Engineer: The target is 3-demethoxyubiquinol 3-hydroxylase from Cupriavidus necator. Its site is a mostly helical, nonpolar patch bordered by arginines.

Target sequence: MDTLIKEFDVALRAIAGATRTARANPADRLAPDTEQMSADERRHVAGLMRINHVGEVCAQALYQAQKLTARDGAVRAQMDAAAREEEDHLAWCAERLRELGSRPSLLNPLWYAGAFAIGWMAGRAGDRVSLGFVAETERQVEHHLGGHLDRLPEADGRSRAILEQMRDDEIRHGNAARDAGGIPLPAPVRALMRGASRVMTTAAYRI

Starting 64-residue minibinder: DDDDEEEVVELIAELIKKGAKGDVRALRAAPVGIYRLGEAEDDDDDSDESKKLIIRFLKRALSQ

Structure prediction before any mutation:
Amino acid sequence: MDTLIKEFDVALRAIAGATRTARANPADRLAPDTEQMSADERRHVAGLMRINHVGEVCAQALYQAQKLTARDGAVRAQMDAAAREEEDHLAWCAERLRELGSRPSLLNPLWYAGAFAIGWMAGRAGDRVSLGFVAETERQVEHHLGGHLDRLPEADGRSRAILEQMRDDEIRHGNAARDAGGIPLPAPVRALMRGASRVMTTAAYRI
Amino acid sequence: DDDDEEEVVELIAELIKKGAKGDVRALRAAPVGIYRLGEAEDDDDDSDESKKLIIRFLKRALSQ
Repeated sequence: MDTLIKEFDVALRAIAGATRTARANPADRLAPDTEQMSADERRHVAGLMRINHVGEVCAQALYQAQKLTARDGAVRAQMDAAAREEEDHLAWCAERLRELGSRPSLLNPLWYAGAFAIGWMAGRAGDRVSLGFVAETERQVEHHLGGHLDRLPEADGRSRAILEQMRDDEIRHGNAARDAGGIPLPAPVRALMRGASRVMTTAAYRI
Repeated sequence: DDDDEEEVVELIAELIKKGAKGDVRALRAAPVGIYRLGEAEDDDDDSDESKKLIIRFLKRALSQ
């Protein structure tokens, strides 16, 4: 009973963009920078930050579903710890979106529900498959973050600070999943994940 | 080519929309399009031609 209430609460916070943080926003140490960017630059950065926010919504959903289906207590604890870090990422991205005059994706309920279903199925297949999904997801997120860092306007130190911290966290999560026994996923599964990721990122850039 | 990729994504979205309205052929075609997009992204040399083929597939599925 308590578990279902907690999962529903996590889902609602992630979808609505009203997440709690354990760590300070990395951007807080930097001066406001919005007036130094053109309207076009602000819209571009908002698109990138929305993509990153959607990625964290999906990651949260995957971790919650895999936590519920994990068989090994150590794996469950690892998923829970990663999910708590993802709440920080959600909050930082949502705050940056507000600073840029934008908003989280309107499709977040869809993103969360879909990722949760996938995570639940992966977890039912076993802890090694579940950890493999985590490792592959984190690798793809890491790749996208690198590309986004390259495309940020020079004036945008605040978004850069957020994405750099997120990338470091995602590298740790992926390494931890592989170290815990995550298996490489079959090539067709990875292709489907790449295609889904491209659909998601293209849609989220705008919506 | 970013334009082709964007077109693939838009066509997939239309298939999903049709599938949500009960079009079973669209519902079955959308995952195939997603999978092929993922394959095309992995093939650097032929990715532009692969995306054009995906566009043809998706348009055919939509036009039924």

Analyst: Every structure and binding outcome here is predicted, with nothing measured. Binder helix 1 rests Val9 and Ile12 on target Val199, while helix 2 lays Ile34 and Leu37 over target Gly195. Binder Glu5 and Glu41 form salt bridges with target Arg198.

Engineer: Trial 1 changes the binder's glutamate 6 to glutamine and leucine 37 to histidine. What happens?

Analyst: The pair is predicted to weaken binding greatly. Glu6 only grazes the target, whereas Leu37 sits against target Gly195 and Arg198. Polar histidine may suit that spot poorly, but the variant has no reliable placement to confirm it.

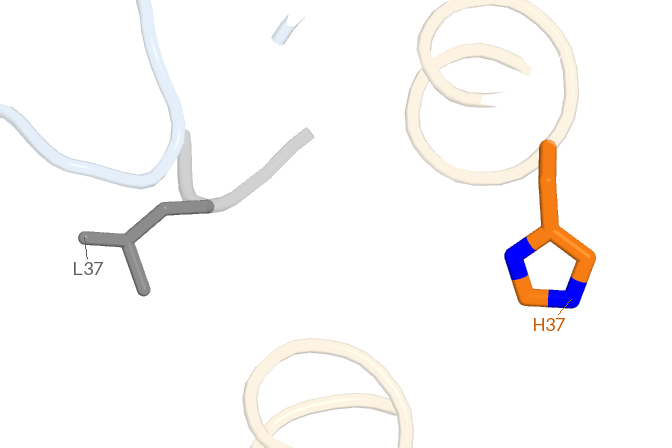
Leucine 37 to histidine, with the old side chain gray and the new orange; target residues, blue in close-ups, are too distant to draw. Here and below, any dashes link polar atoms that lie close in one sampled model; the text follows the consensus of the predictions, so the two can differ.

Engineer: And trial 2, leucine 37 to glutamine with glutamate 41 to tyrosine?

Analyst: It comes out far behind in the prediction. Both original helix 2 residues touch target Arg198, so losing their packing and salt bridge together may explain why the binder's position becomes uncertain.

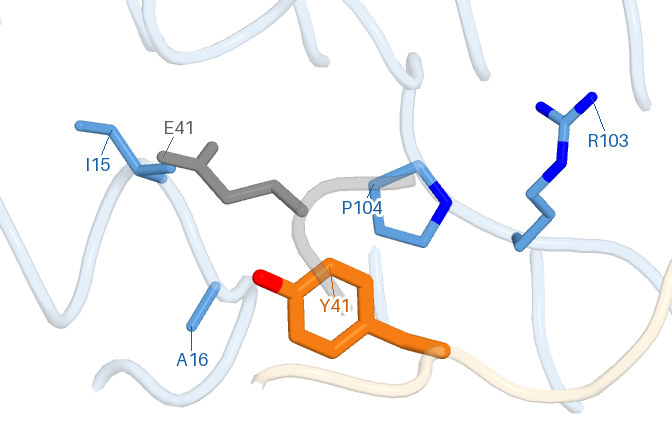
Glutamate 41 to tyrosine, with target Ile15, Ala16, Arg103 and Pro104.

Engineer: Trial 3 takes glutamate 6 to leucine and glycine 38 to arginine.

Analyst: The calculation strongly disfavors it and finds no dependable binding mode. Gly38, in helix 2, makes a backbone hydrogen bond to target Arg194, an approach that may leave no room for a side chain.

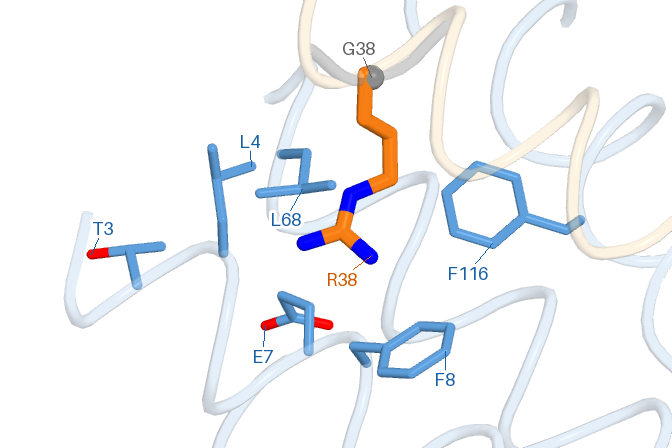
Glycine 38 to arginine, with target residues including Leu4, Glu7 and Phe8.

Engineer: Trial 4 pairs glutamate 6 to leucine with glutamate 41 to leucine.

Analyst: This is a better predicted binder and becomes the baseline. Leu6 still only brushes target Thr202 and Arg206. Leu41 gives up the salt bridge but lies against both target Arg194 and Arg198, and binder Glu5 gains packing on Arg198. Arginine's hydrocarbon stem plausibly suits leucine, though neither substitution is tested alone.

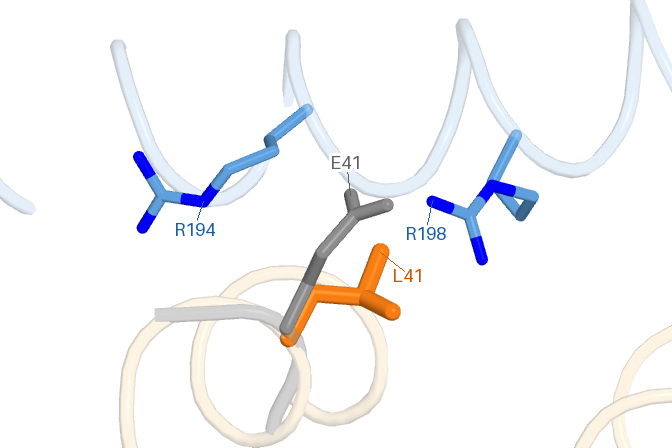
Glutamate 41 to leucine, with target Arg194 and Arg198.

Engineer: What about trial 5, proline 31 to isoleucine and serine 50 to leucine?

Analyst: Predicted binding weakens sharply, leaving no trustworthy pose. Pro31 in helix 2 hardly reaches target Leu192, and Ser50 in helix 3 has no lasting target contact, so the contacts don't explain this.

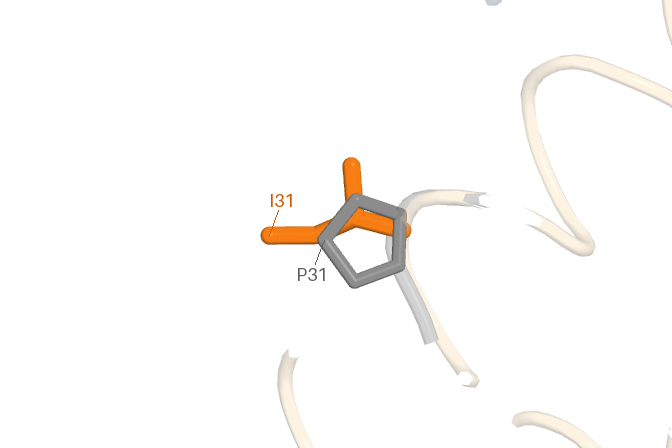
Proline 31 to isoleucine, with no target residue near enough to draw.

Engineer: Trial 6 changes arginine 28 to serine and lysine 51 to phenylalanine.

Analyst: The prediction is about level, so the baseline stays. These positions, in helices 2 and 3, make no steady target contact before or after, although binder Glu5 loses its packing on target Arg198.

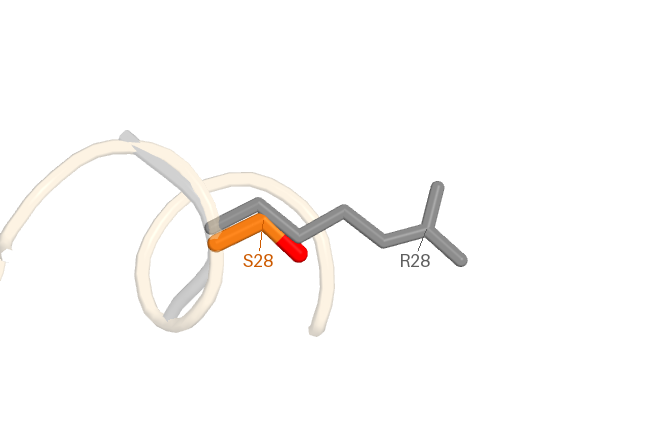
Arginine 28 to serine, with no target residue near enough to draw.

Engineer: Trial 7 takes isoleucine 34 to valine and aspartate 42 to glutamine, both in helix 2.

Analyst: That gives a poorer predicted binder. Val34 still meets target Leu192, Gly195 and Ala196, Gln42 adds a hydrogen bond to target Arg194, and binder Leu6 settles against target Arg206. The contacts show no clear cause; smaller valine may fit less snugly, or the lost negative charge may matter.

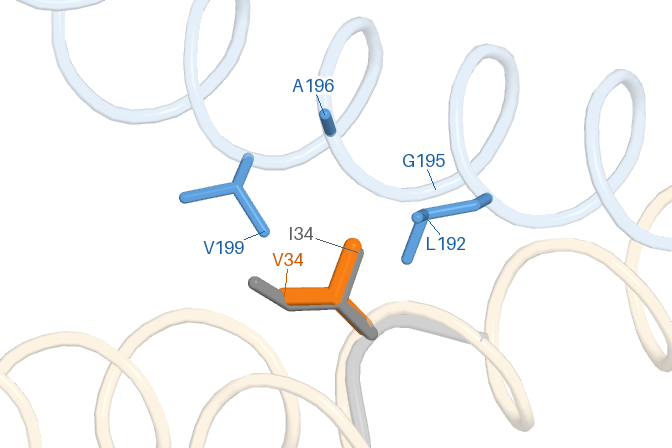
Isoleucine 34 to valine, with target Leu192, Gly195, Ala196 and Val199.

Engineer: How does trial 8 fare, with valine 8 to threonine and glutamate 39 to valine?

Analyst: Predicted binding is essentially unchanged, and neither is kept. Position 8 in helix 1 stays off the interface, while position 39 in helix 2 skims target Ala191 and Arg194 either way.

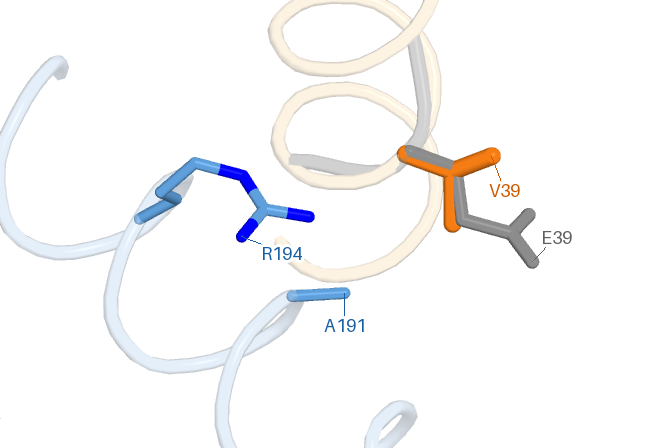
Glutamate 39 to valine, with target Ala191 and Arg194.

Engineer: Trial 9 changes glutamate 5 to glutamine and tyrosine 35 to methionine.

Analyst: The calculation finds a near tie, so the baseline holds. Gln5 trades the salt bridge for hydrogen bonds to target Arg198 and Thr202. Met35 in helix 2 keeps target Pro188 and exchanges Ala191 for Leu192. Binder Asp1 and Leu6 engage target Arg206, but Ile12 leaves target Val199 and Lys51 nears the like-charged target Arg198. Gains and losses may cancel.

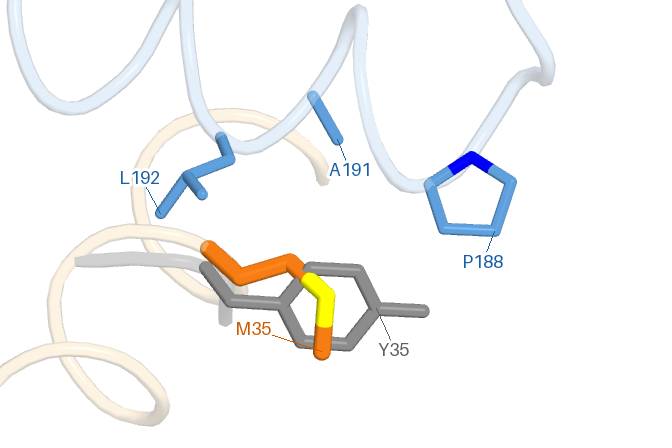
Tyrosine 35 to methionine, with target Pro188, Ala191 and Leu192.

Engineer: And trial 10, glycine 38 to phenylalanine with leucine 41 to aspartate?

Analyst: It is a far poorer predicted binder, with no reliable placement. A ring could crowd the backbone contact with target Arg194, while short, charged aspartate probably cannot replace leucine along the arginine stems.

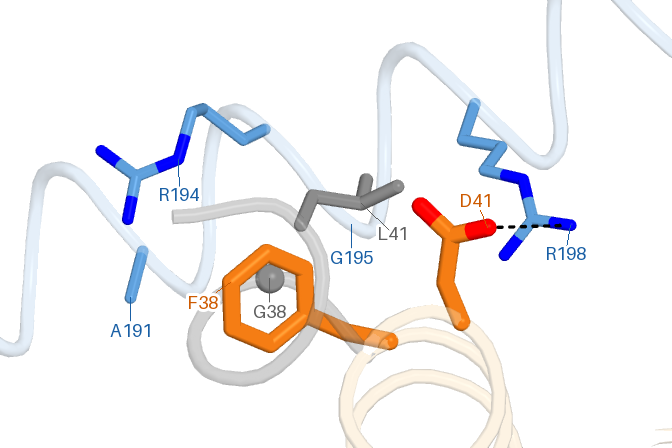
Glycine 38 to phenylalanine and leucine 41 to aspartate, with target Ala191, Arg194, Gly195 and Arg198.

Engineer: Trial 11 takes alanine 13 to leucine and leucine 37 to phenylalanine.

Analyst: Together they are predicted to strengthen binding, and both enter the baseline. In helix 1, Leu13 reaches target Val199, where alanine has no steady contact. Phe37 keeps target Gly195 and Arg198 and also adds Val199. Fuller burial of that nonpolar valine is a likely reason, though either substitution could be responsible.

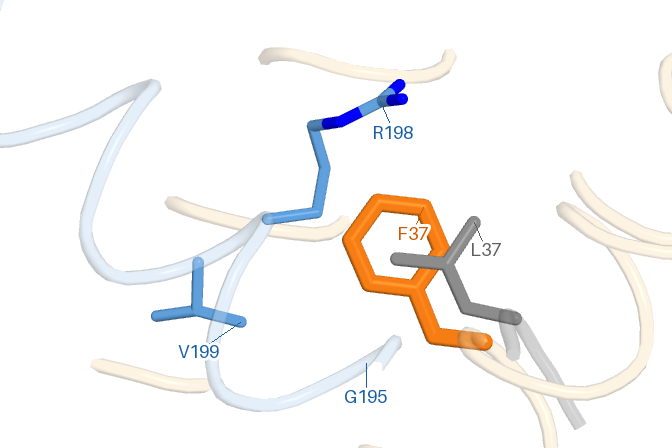
Leucine 37 to phenylalanine, with target Gly195, Arg198 and Val199.

Engineer: Trial 12 changes isoleucine 34 to leucine and glycine 38 to glutamine.

Analyst: This falls far behind in the prediction, and its pose is uncertain. Leucine might alter the fit around target Gly195, but replacing Gly38 is the feature shared with trials 3 and 10.

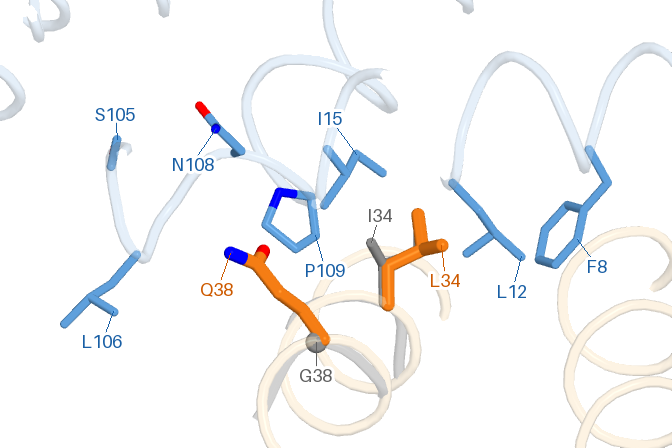
Isoleucine 34 to leucine and glycine 38 to glutamine, with target residues including Phe8, Leu12 and Leu106.

Engineer: What of trial 13, glutamate 5 to alanine and glycine 38 to tyrosine?

Analyst: It is heavily disfavored by the calculation, with no convincing docked arrangement. Alanine cannot form the salt bridge to target Arg198, but trial 9 tolerates losing that bridge, so bulk at binder position 38 seems the likelier cause.

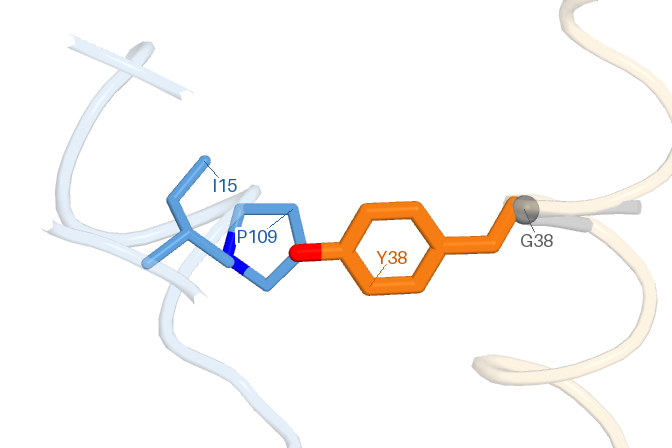
Glycine 38 to tyrosine, with target Ile15 and Pro109.

Engineer: Trial 14 takes alanine 20 to leucine and proline 31 to isoleucine.

Analyst: It comes out ahead in the prediction, and both are kept. Leu20 in helix 1 newly brushes target Leu110, Ile31 grazes target Leu192 as proline does, and binder Phe37 loses contact with target Gly195. These contacts explain little. Replacing proline may steady helix 2, but the same substitution appears in trial 5, so its partner or the surrounding sequence seems to matter.

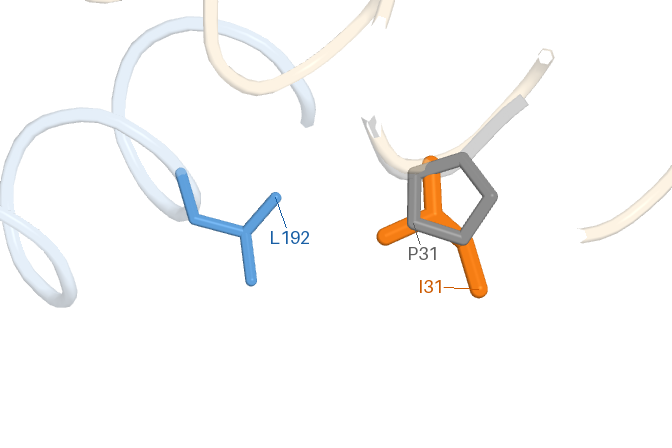
Proline 31 to isoleucine, with target Leu192.

Engineer: Which design is best overall?

Analyst: The trial 14 design, a far better predicted binder than the start, with a confidently modelled interface. It carries Leu6, Leu13, Leu20, Ile31, Phe37 and Leu41.

Final sequence: DDDDELEVVELILELIKKGLKGDVRALRAAIVGIYRFGEALDDDDDSDESKKLIIRFLKRALSQ

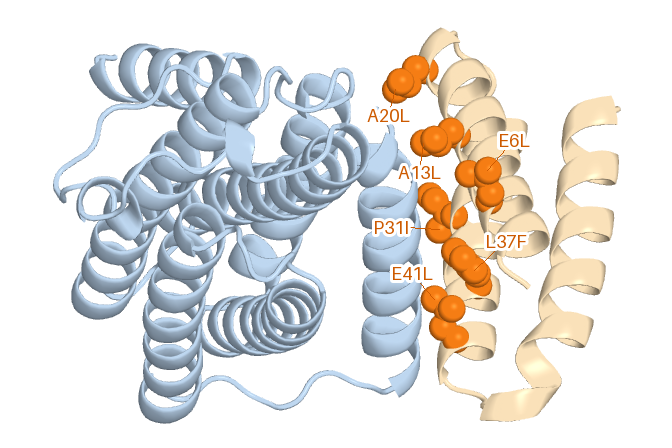
The final complex, with the target pale blue, the binder pale orange and side chains that differ from the start as orange spheres.

Engineer: What does this target want from a binder?

Analyst: The predictions favor broad nonpolar coverage. Binder Val9, Ile12, Leu13 and Phe37 surround target Val199, and Ile16 meets target Leu110. Binder Ile34 covers target Leu192, Gly195 and Ala196, while Tyr35 rests on target Pro188 and Ala191.

The target's arginines accept packing as well as charge: binder Leu41 lies along Arg194 and Arg198, Leu6 against Arg206, and Asp42 against Arg194. Binder Glu5 pairs with Arg198, though a neutral hydrogen-bonding residue appears tolerable there.

The predictions also favor keeping glycine at binder position 38, whose backbone bonds to target Arg194. Avoid large side chains there and polar ones at 37: every such variant falls far behind, although each also carries a second substitution.